# Recognition of an AMP-binding enzyme by an antibody Fv

The target is an AMP-binding enzyme from Nonomuraea angiospora, or possibly one domain of it. The binder is an antibody Fv.

Target sequence: MKDVVRRAGENVSCQEVEAVLRDQPGVLDAAVIPRPDPIRGEEVWAFLQVEEVPTQPHLVRERAEAVLRGAREALARHKLPRYVSLVDRFERTPTERIVKRRLAERGEQVPTYDFGERR

Starting Fv: VH: EVQLVQSGAEVKKPGESLKISCKGSGYTFTSYFIGWVRQMPGKGLEWMGVIKPRNSAKRYSPSFQGQVTISADKSISTAYLQWSSLKASDTAMYYCARTREDDGSSGSFDALAVWGKGTTVTVSS VL: QSVLTQPPSASGTPGQRVTISCSGSSSISENASFYWYQQLPGTAPKLFIYRNNERPSGVPDRFSGSKSGTSASLAISGLRSEDEADYYCAANDDRRNGLVFGTGTKVTVL

Modelled complex:
């Protein structure tokens, strides 16, 4: 079972990125999945569980930027999320693991910031 | 040994503020979540919320959102529950509890396994 | 309106099997993990069952948990006088991403 993002020919461990994101201020939990990308193959897509999910775009950006600011101290640049989605909860298994298989669909329905190449 | 030591009983009047504490010892405080549970006299258990002491991320039960403040000071291994203005209906036993295990992972509890002995709060006019 | 409903009481004689139900409302996920807590009079709750059917170290194996869909059950086989207590189920509530407690069951040993 693989839990990786294949970005520009490199394997980015989802678990490694998730652990760094979970330590950032205000992050209750985190999940990372690949997002298909025409140039890189896949990009890093992070879902962050936060207490209150902002709906205004500038607040979503500010939260995503604050989290990445901390993450840059611990992750190489190519491992940083391009996409950051904010959620109030995750679907979980009975062992409390995050159910990833429907996150991509959910990500289209929640506030998301795209850093583009500026990660 | 793993312990949660709660602050002593409180007798207050309506409108007064209060901050009660829960000190963890015998384990790495930042590796586990701390939850708060209310039990009104003769009633059942009510989950109030949880805090992740490592980064101060928190989650409240909807019934308690805006009614209390949960916080932690990891430098002294202590979690707090605070009211800005007490009501008579806040009269209850308040427990803090630590999760059973947490490998640094999630914002949900696995289970509340280590419990403090509780802090009795009495609010009367 | 309760998310997790338990019978208010249950009773048995020493040696009997007592079962406590915990009925989840429609807000409880099919994937919910259920927990059970024992509360002896005048004391803090104690975790007896986690993740539906697991026992912490030190909890007798005569206590067992099970789950069916959004409902759970605690069974106490070989009932003993020290089992007289209040019992609470709990589950993760998707809306809160945290625990919700059941209404509680007082078990009396006759």

Binder residues are prefixed HC (heavy chain) or LC (light chain) and numbered sequentially along each chain. Unprefixed residues belong to the target.

The site includes a helix end bearing R22 and D23, the loop and strand that follow through L28, a neighboring stretch around E51, and a loop spanning R89 to E96. At the start, CDR-H2 lies along R22 to L28, the light chain meets the R89 to E96 loop, and CDR-H3 reaches both.

Every structure and binding outcome here is computed, and none has been measured. Each candidate is compared with the parent, meaning the best design up to that point.

## 1. HC S105K

HC S105K, in CDR-H3, gives a predicted interface better than the parent's. The serine's backbone hydrogen-bonds to R22, whereas the lysine makes no lasting contact with the target. Elsewhere, HC R59 gains a hydrogen bond to the V50 backbone, while LC S33 and LC N92 lose theirs to E96. These contacts do not readily explain the gain, which may be indirect. The candidate becomes the parent.

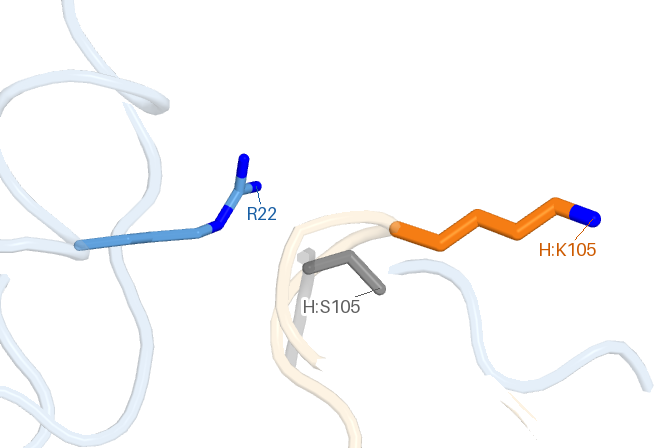
HC S105K beside target R22, with the old side chain in gray, the new one in orange and target residues in blue. Each close-up shows one of several predicted models, with close polar atoms joined by dashes; the discussion ignores those that don't recur across predictions.

## 2. HC A57G

HC A57G, in CDR-H2, is expected to lower affinity. Alanine rests against G26, V27 and L28, but glycine only grazes G26 and L28. LC N97 also loses its packing against R89, and new hydrogen bonds from HC N55, HC S106 and LC N92 do not compensate. The methyl group probably fills a small space and steadies the loop, so alanine stays.

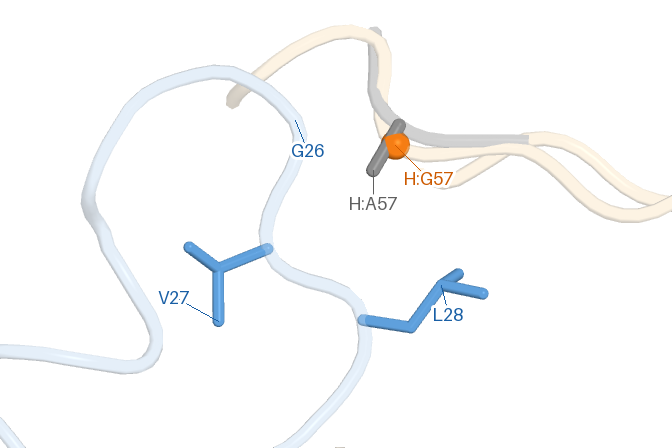
HC A57G with target G26, V27 and L28.

## 3. HC K58R

The HC K58R variant is predicted to bind about as tightly as the parent. Both side chains make only glancing contact with L28 and E51 from CDR-H2. Exchanging one long, positive residue for another seems to matter little when neither is closely engaged. The parent is kept.

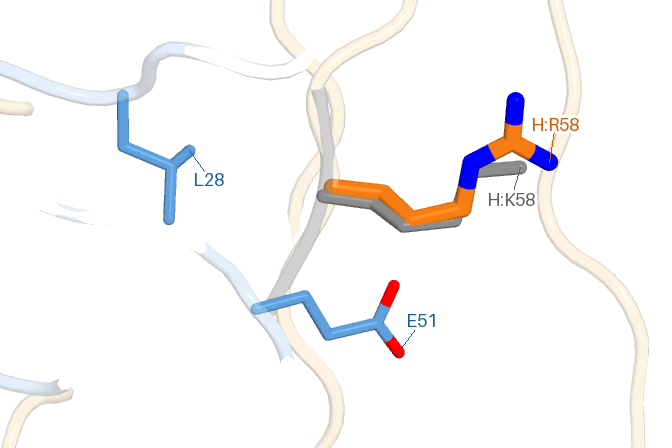
HC K58R with target L28 and E51.

## 4. LC Y35R

With LC Y35R, in CDR-L1, the modelled interface is far worse than the parent's. The tyrosine hydrogen-bonds to E96, and with arginine the complex can no longer be placed with confidence. Although arginine complements glutamate in charge, the position may need a rigid ring that holds its hydrogen-bond donor in place. The change is dropped.

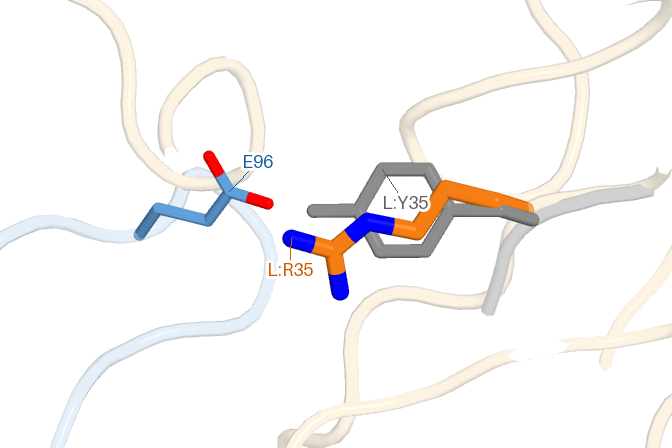
LC Y35R near target E96, with the variant laid onto the earlier design's pose.

## 5. HC R59W

HC R59W, in CDR-H2, is expected to reduce affinity sharply. Arginine lies against L28 and E51 and hydrogen-bonds to the backbone of V50, E51 and D88. The tryptophan variant yields no reliable binding arrangement. A stiff, bulky indole probably cannot replace a flexible side chain whose tip donates hydrogen bonds in several directions. Arginine is retained.

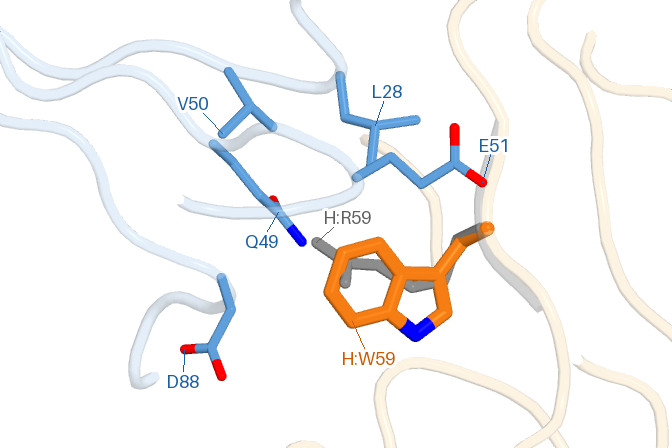
HC R59W with target L28, Q49, V50, E51 and D88.

## 6. LC D94S

The LC D94S complex is computed to be about as tight as the parent's. In CDR-L3, aspartate just brushes R89, and serine is similarly loose against R89, F90, E91 and R92. The negative charge appears dispensable in this parent, at least when the replacement is small. The change is not adopted.

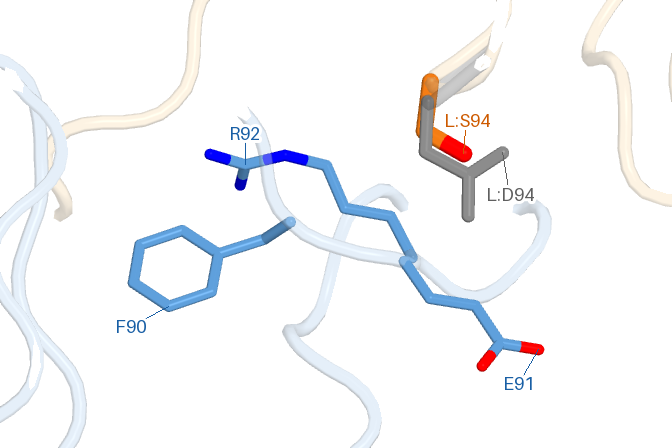
LC D94S with target F90, E91 and R92.

## 7. HC D110F

The interface predicted for HC D110F, in CDR-H3, improves on the parent's. Aspartate puts a negative charge close to E96, whereas phenylalanine packs against R92 and E96. HC S106 gains hydrogen bonds to D29 and R92, and LC R51 forms a salt bridge with E96. Relief of repulsion and added packing may both contribute, and this change cannot separate them. It is carried forward alongside HC S105K.

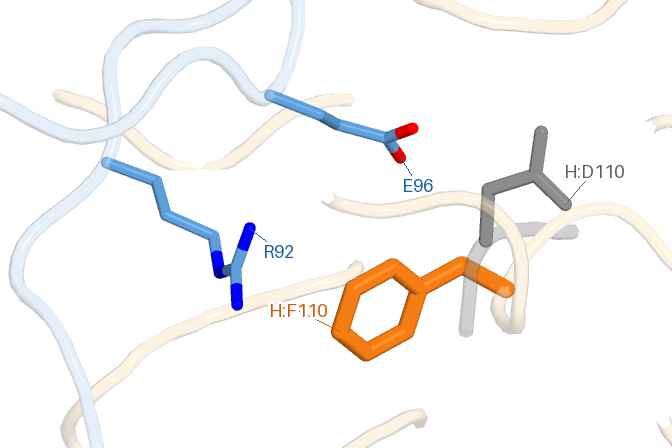
HC D110F with target R92 and E96.

## 8. LC D94Q

LC D94Q is expected to weaken binding greatly. In the current parent, this CDR-L3 aspartate packs against E91, and with glutamine no dependable pose emerges. Since serine was tolerated earlier, added length is a likelier cause than lost charge, though there is no trustworthy structure to confirm it. The parent stands.

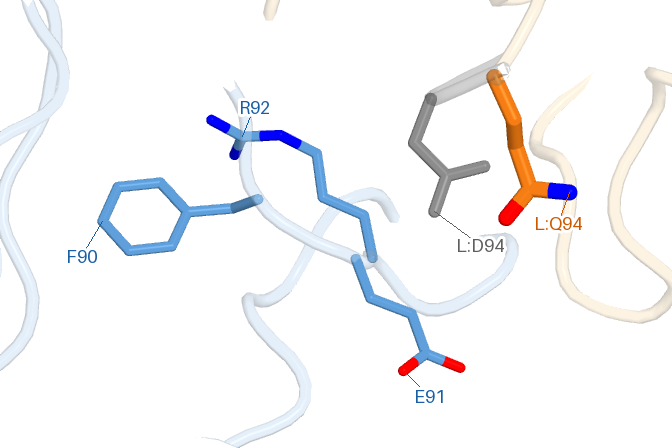
LC D94Q near target F90, E91 and R92, with the variant laid onto the earlier design's pose.

## 9. HC G104Q

The HC G104Q variant is predicted to bind more tightly than the parent. Glycine offers only a backbone hydrogen bond to R22. Glutamine keeps it, packs against A19 and R22, and hydrogen-bonds to D23 and the A19 backbone. A slender side chain with an amide tip appears to suit this polar helix face.

Elsewhere, HC S108 engages E96 and the HC K58 backbone bonds to E51, while HC S106 releases D29 and R92 and HC A57 loses its packing on V27. This CDR-H3 change joins the parent.

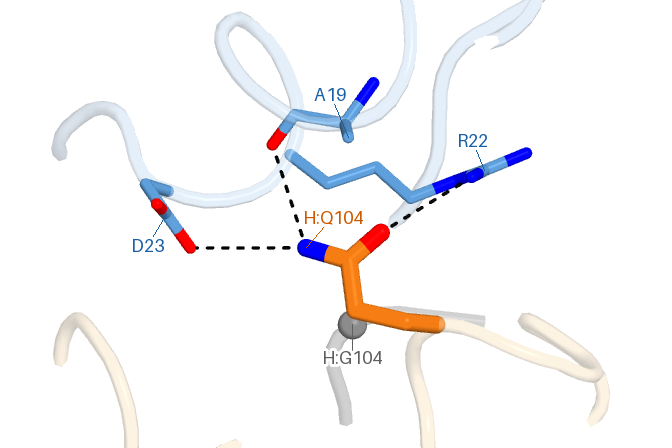
HC G104Q with target A19, R22 and D23.

## 10. HC K58R

On the updated parent, HC K58R gives a modelled interface of about equal quality. The backbone hydrogen bond to E51 persists, and arginine adds a salt bridge to the same residue. That brings no clear benefit, perhaps because surface ion pairs compete with water. Lysine stays.

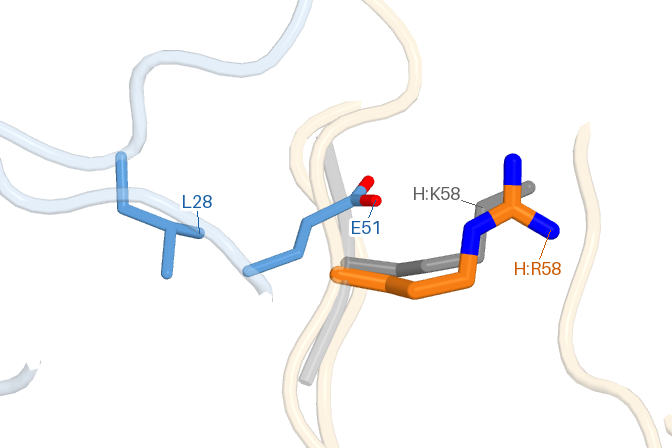
HC K58R on the updated parent, with target L28 and E51.

## 11. LC D94Q

LC D94Q, now alongside HC Q104, is expected to lower affinity. Aspartate only skims R89 here, while the glutamine's backbone hydrogen-bonds to it. HC A57 regains packing on V27, but HC K58 loses its backbone bond to E51. The longer side chain may shift the Fv unfavorably, although the local contacts do not explain the loss. The change is set aside.

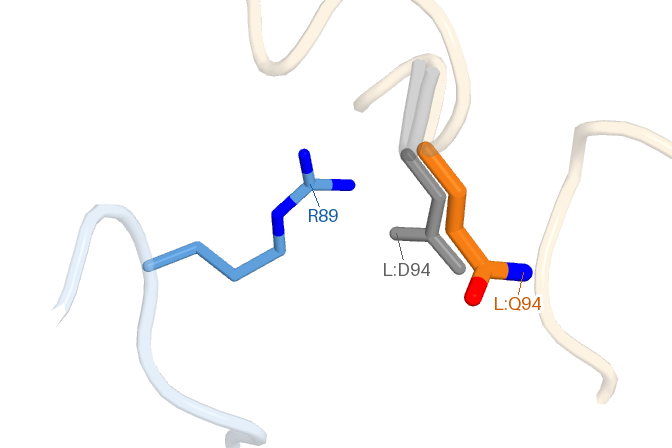
LC D94Q with target R89.

## 12. HC F109Q

The HC F109Q complex is predicted to hold about as tightly as the parent's. In CDR-H3, phenylalanine hardly reaches Q49, and glutamine lightly touches L28, D29, Q49 and R92. HC S106 and the HC G107 backbone gain hydrogen bonds to D29, and HC A57 packs on V27. Meanwhile HC Q104 lets go of A19, and HC K58 loses its bond to E51. These shifts seem to cancel, and the parent is kept.

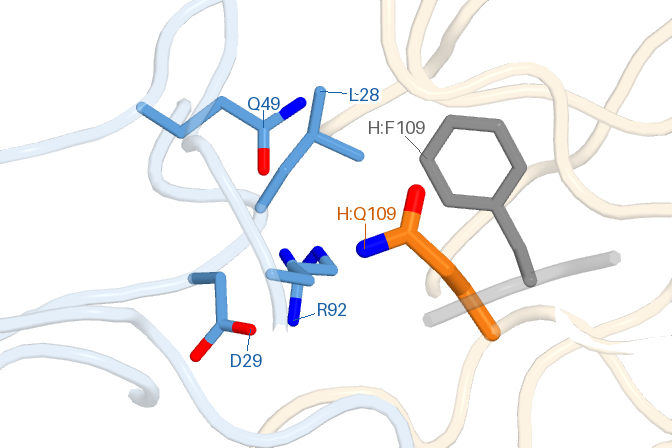
HC F109Q with target L28, D29, Q49 and R92.

## 13. HC G107S

For HC G107S, in CDR-H3, the computed interface is worse than the parent's. Glycine scarcely meets D29 and R92, whereas serine hydrogen-bonds to both and packs against D29. HC A57 gains packing on V27, and HC K58 loses its bond to E51. The richer local contacts do not account for the decline, so the loop may depend on glycine's backbone freedom. Glycine remains.

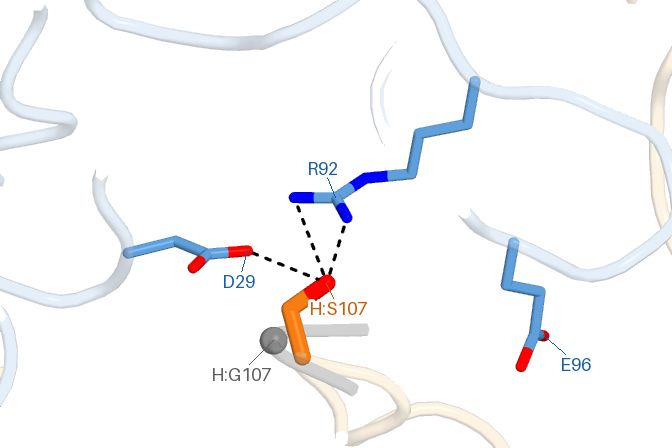
HC G107S with target D29, R92 and E96.

## 14. HC N55P

HC N55P, in CDR-H2, is expected to cut affinity severely. Asparagine packs against Q24 and hydrogen-bonds to the backbone of R22, Q24 and V27, where the helix turns into a loop. With proline, the model finds no convincing placement. Proline cannot donate hydrogen bonds and restricts the backbone, so it probably dismantles this anchor. The change is discarded.

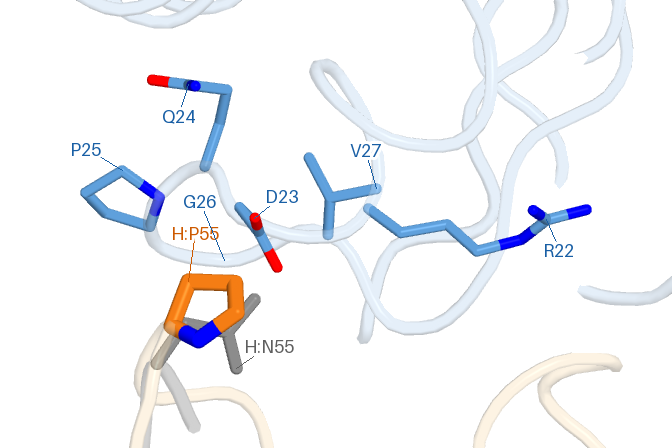
HC N55P with target R22 through V27.

## 15. HC Q104Y

The HC Q104Y variant is predicted to bind far less tightly than the parent. Glutamine's network with A19, R22 and D23 gives way to a faint contact with D23. HC S108 loses packing on E96, HC K58 trades its bond to E51 for packing, and HC A57 packs on V27. The ring is probably too bulky and rigid to lie along the helix as glutamine does. Glutamine is retained.

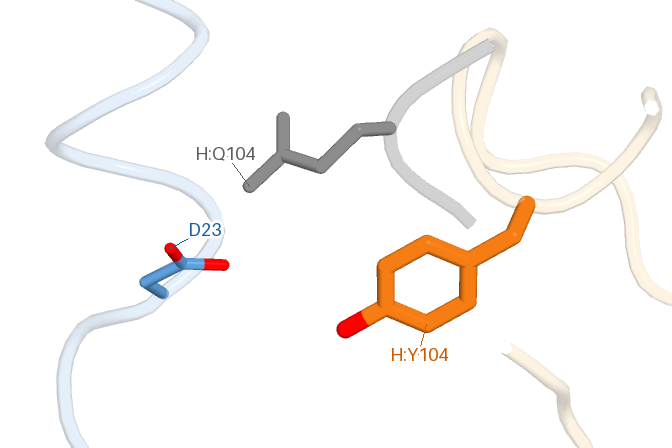
HC Q104Y near target D23, with the old binder laid onto the new pose.

## 16. HC N55Q

HC N55Q gives a modelled interface far poorer than the parent's. Glutamine hydrogen-bonds to D23, packs along D23, Q24 and P25, and makes a backbone-to-backbone bond with G26. However, asparagine's bonds to the R22, Q24 and V27 backbone disappear. HC R54 also loses packing on D23, HC R59 loses packing on L28, and HC Q104 loses its bond to A19. An amide one methylene longer apparently overshoots its partners. Asparagine stays.

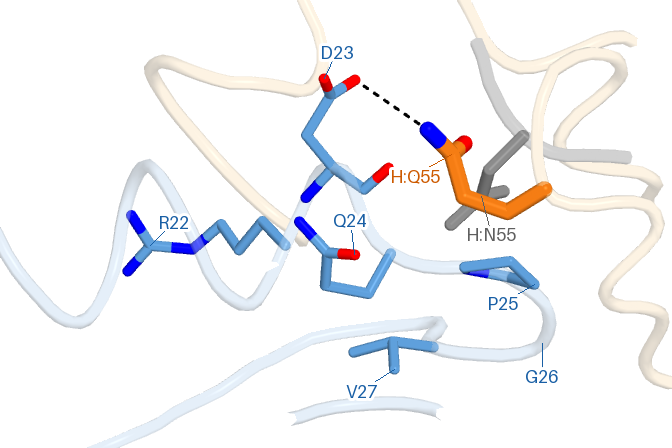
HC N55Q with target R22 through V27.

## 17. LC N52I

LC N52I, in CDR-L2, is expected to leave affinity about intact. Asparagine makes marginal contact with P94, while isoleucine packs against it, as does LC S33. In exchange, HC Q104 loses its bond to A19 and its packing on R22, and LC N97 loses its bond to the D88 backbone. The nonpolar contact may simply offset these losses. The parent is unchanged.

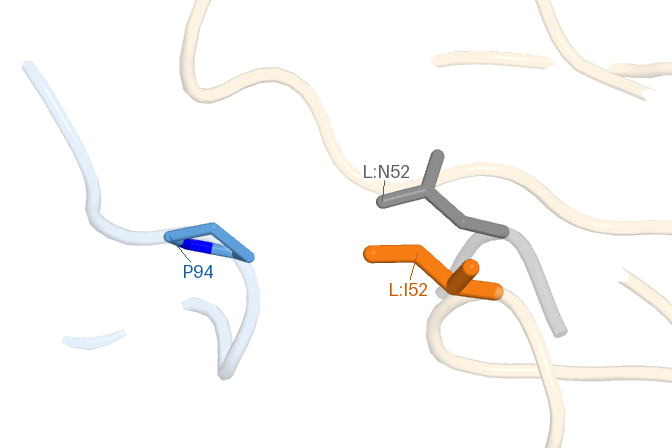
LC N52I with target P94.

## What the target asks of a binder

The best design is candidate 9, which combines HC S105K, HC D110F and HC G104Q. It is predicted to bind far better than the starting Fv, with a confidently modelled interface.

Final Fv: VH: EVQLVQSGAEVKKPGESLKISCKGSGYTFTSYFIGWVRQMPGKGLEWMGVIKPRNSAKRYSPSFQGQVTISADKSISTAYLQWSSLKASDTAMYYCARTREDDQKSGSFFALAVWGKGTTVTVSS VL: QSVLTQPPSASGTPGQRVTISCSGSSSISENASFYWYQQLPGTAPKLFIYRNNERPSGVPDRFSGSKSGTSASLAISGLRSEDEADYYCAANDDRRNGLVFGTGTKVTVL

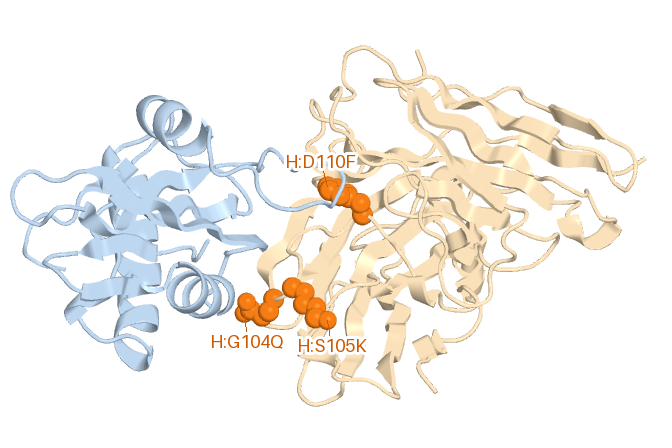
The whole final complex, with the target in pale blue, the binder in pale orange and side chains that differ from the start as orange spheres.

The predictions favor precise hydrogen bonding to the target's exposed backbone. HC N55 needs a short amide to meet R22, Q24 and V27, and HC R59 needs a long, flexible donor to reach V50 and D88. HC A57 supplies a methyl group against G26 and L28, and HC Q104 lays a slender polar side chain along A19, R22 and D23. HC K52 and HC R54, both untested, add backbone bonds and a salt bridge to D23, respectively.

Around E96, the models favor neutral donors at LC Y35 and HC S108, and phenylalanine over aspartate at HC 110, although that ring is not among the final model's main contacts. Lysine is preferred to serine at HC 105 for reasons that remain unclear. HC 58, HC 109 and LC 52 tolerate the replacements tried.

The predictions disfavor aromatic bulk at HC 59 and HC 104, proline or glutamine at HC 55, glycine at HC 57, serine at HC 107, arginine at LC 35 and glutamine at LC 94. Extra contacts alone are a poor guide, since the models favor side chains that fit while preserving the existing anchors.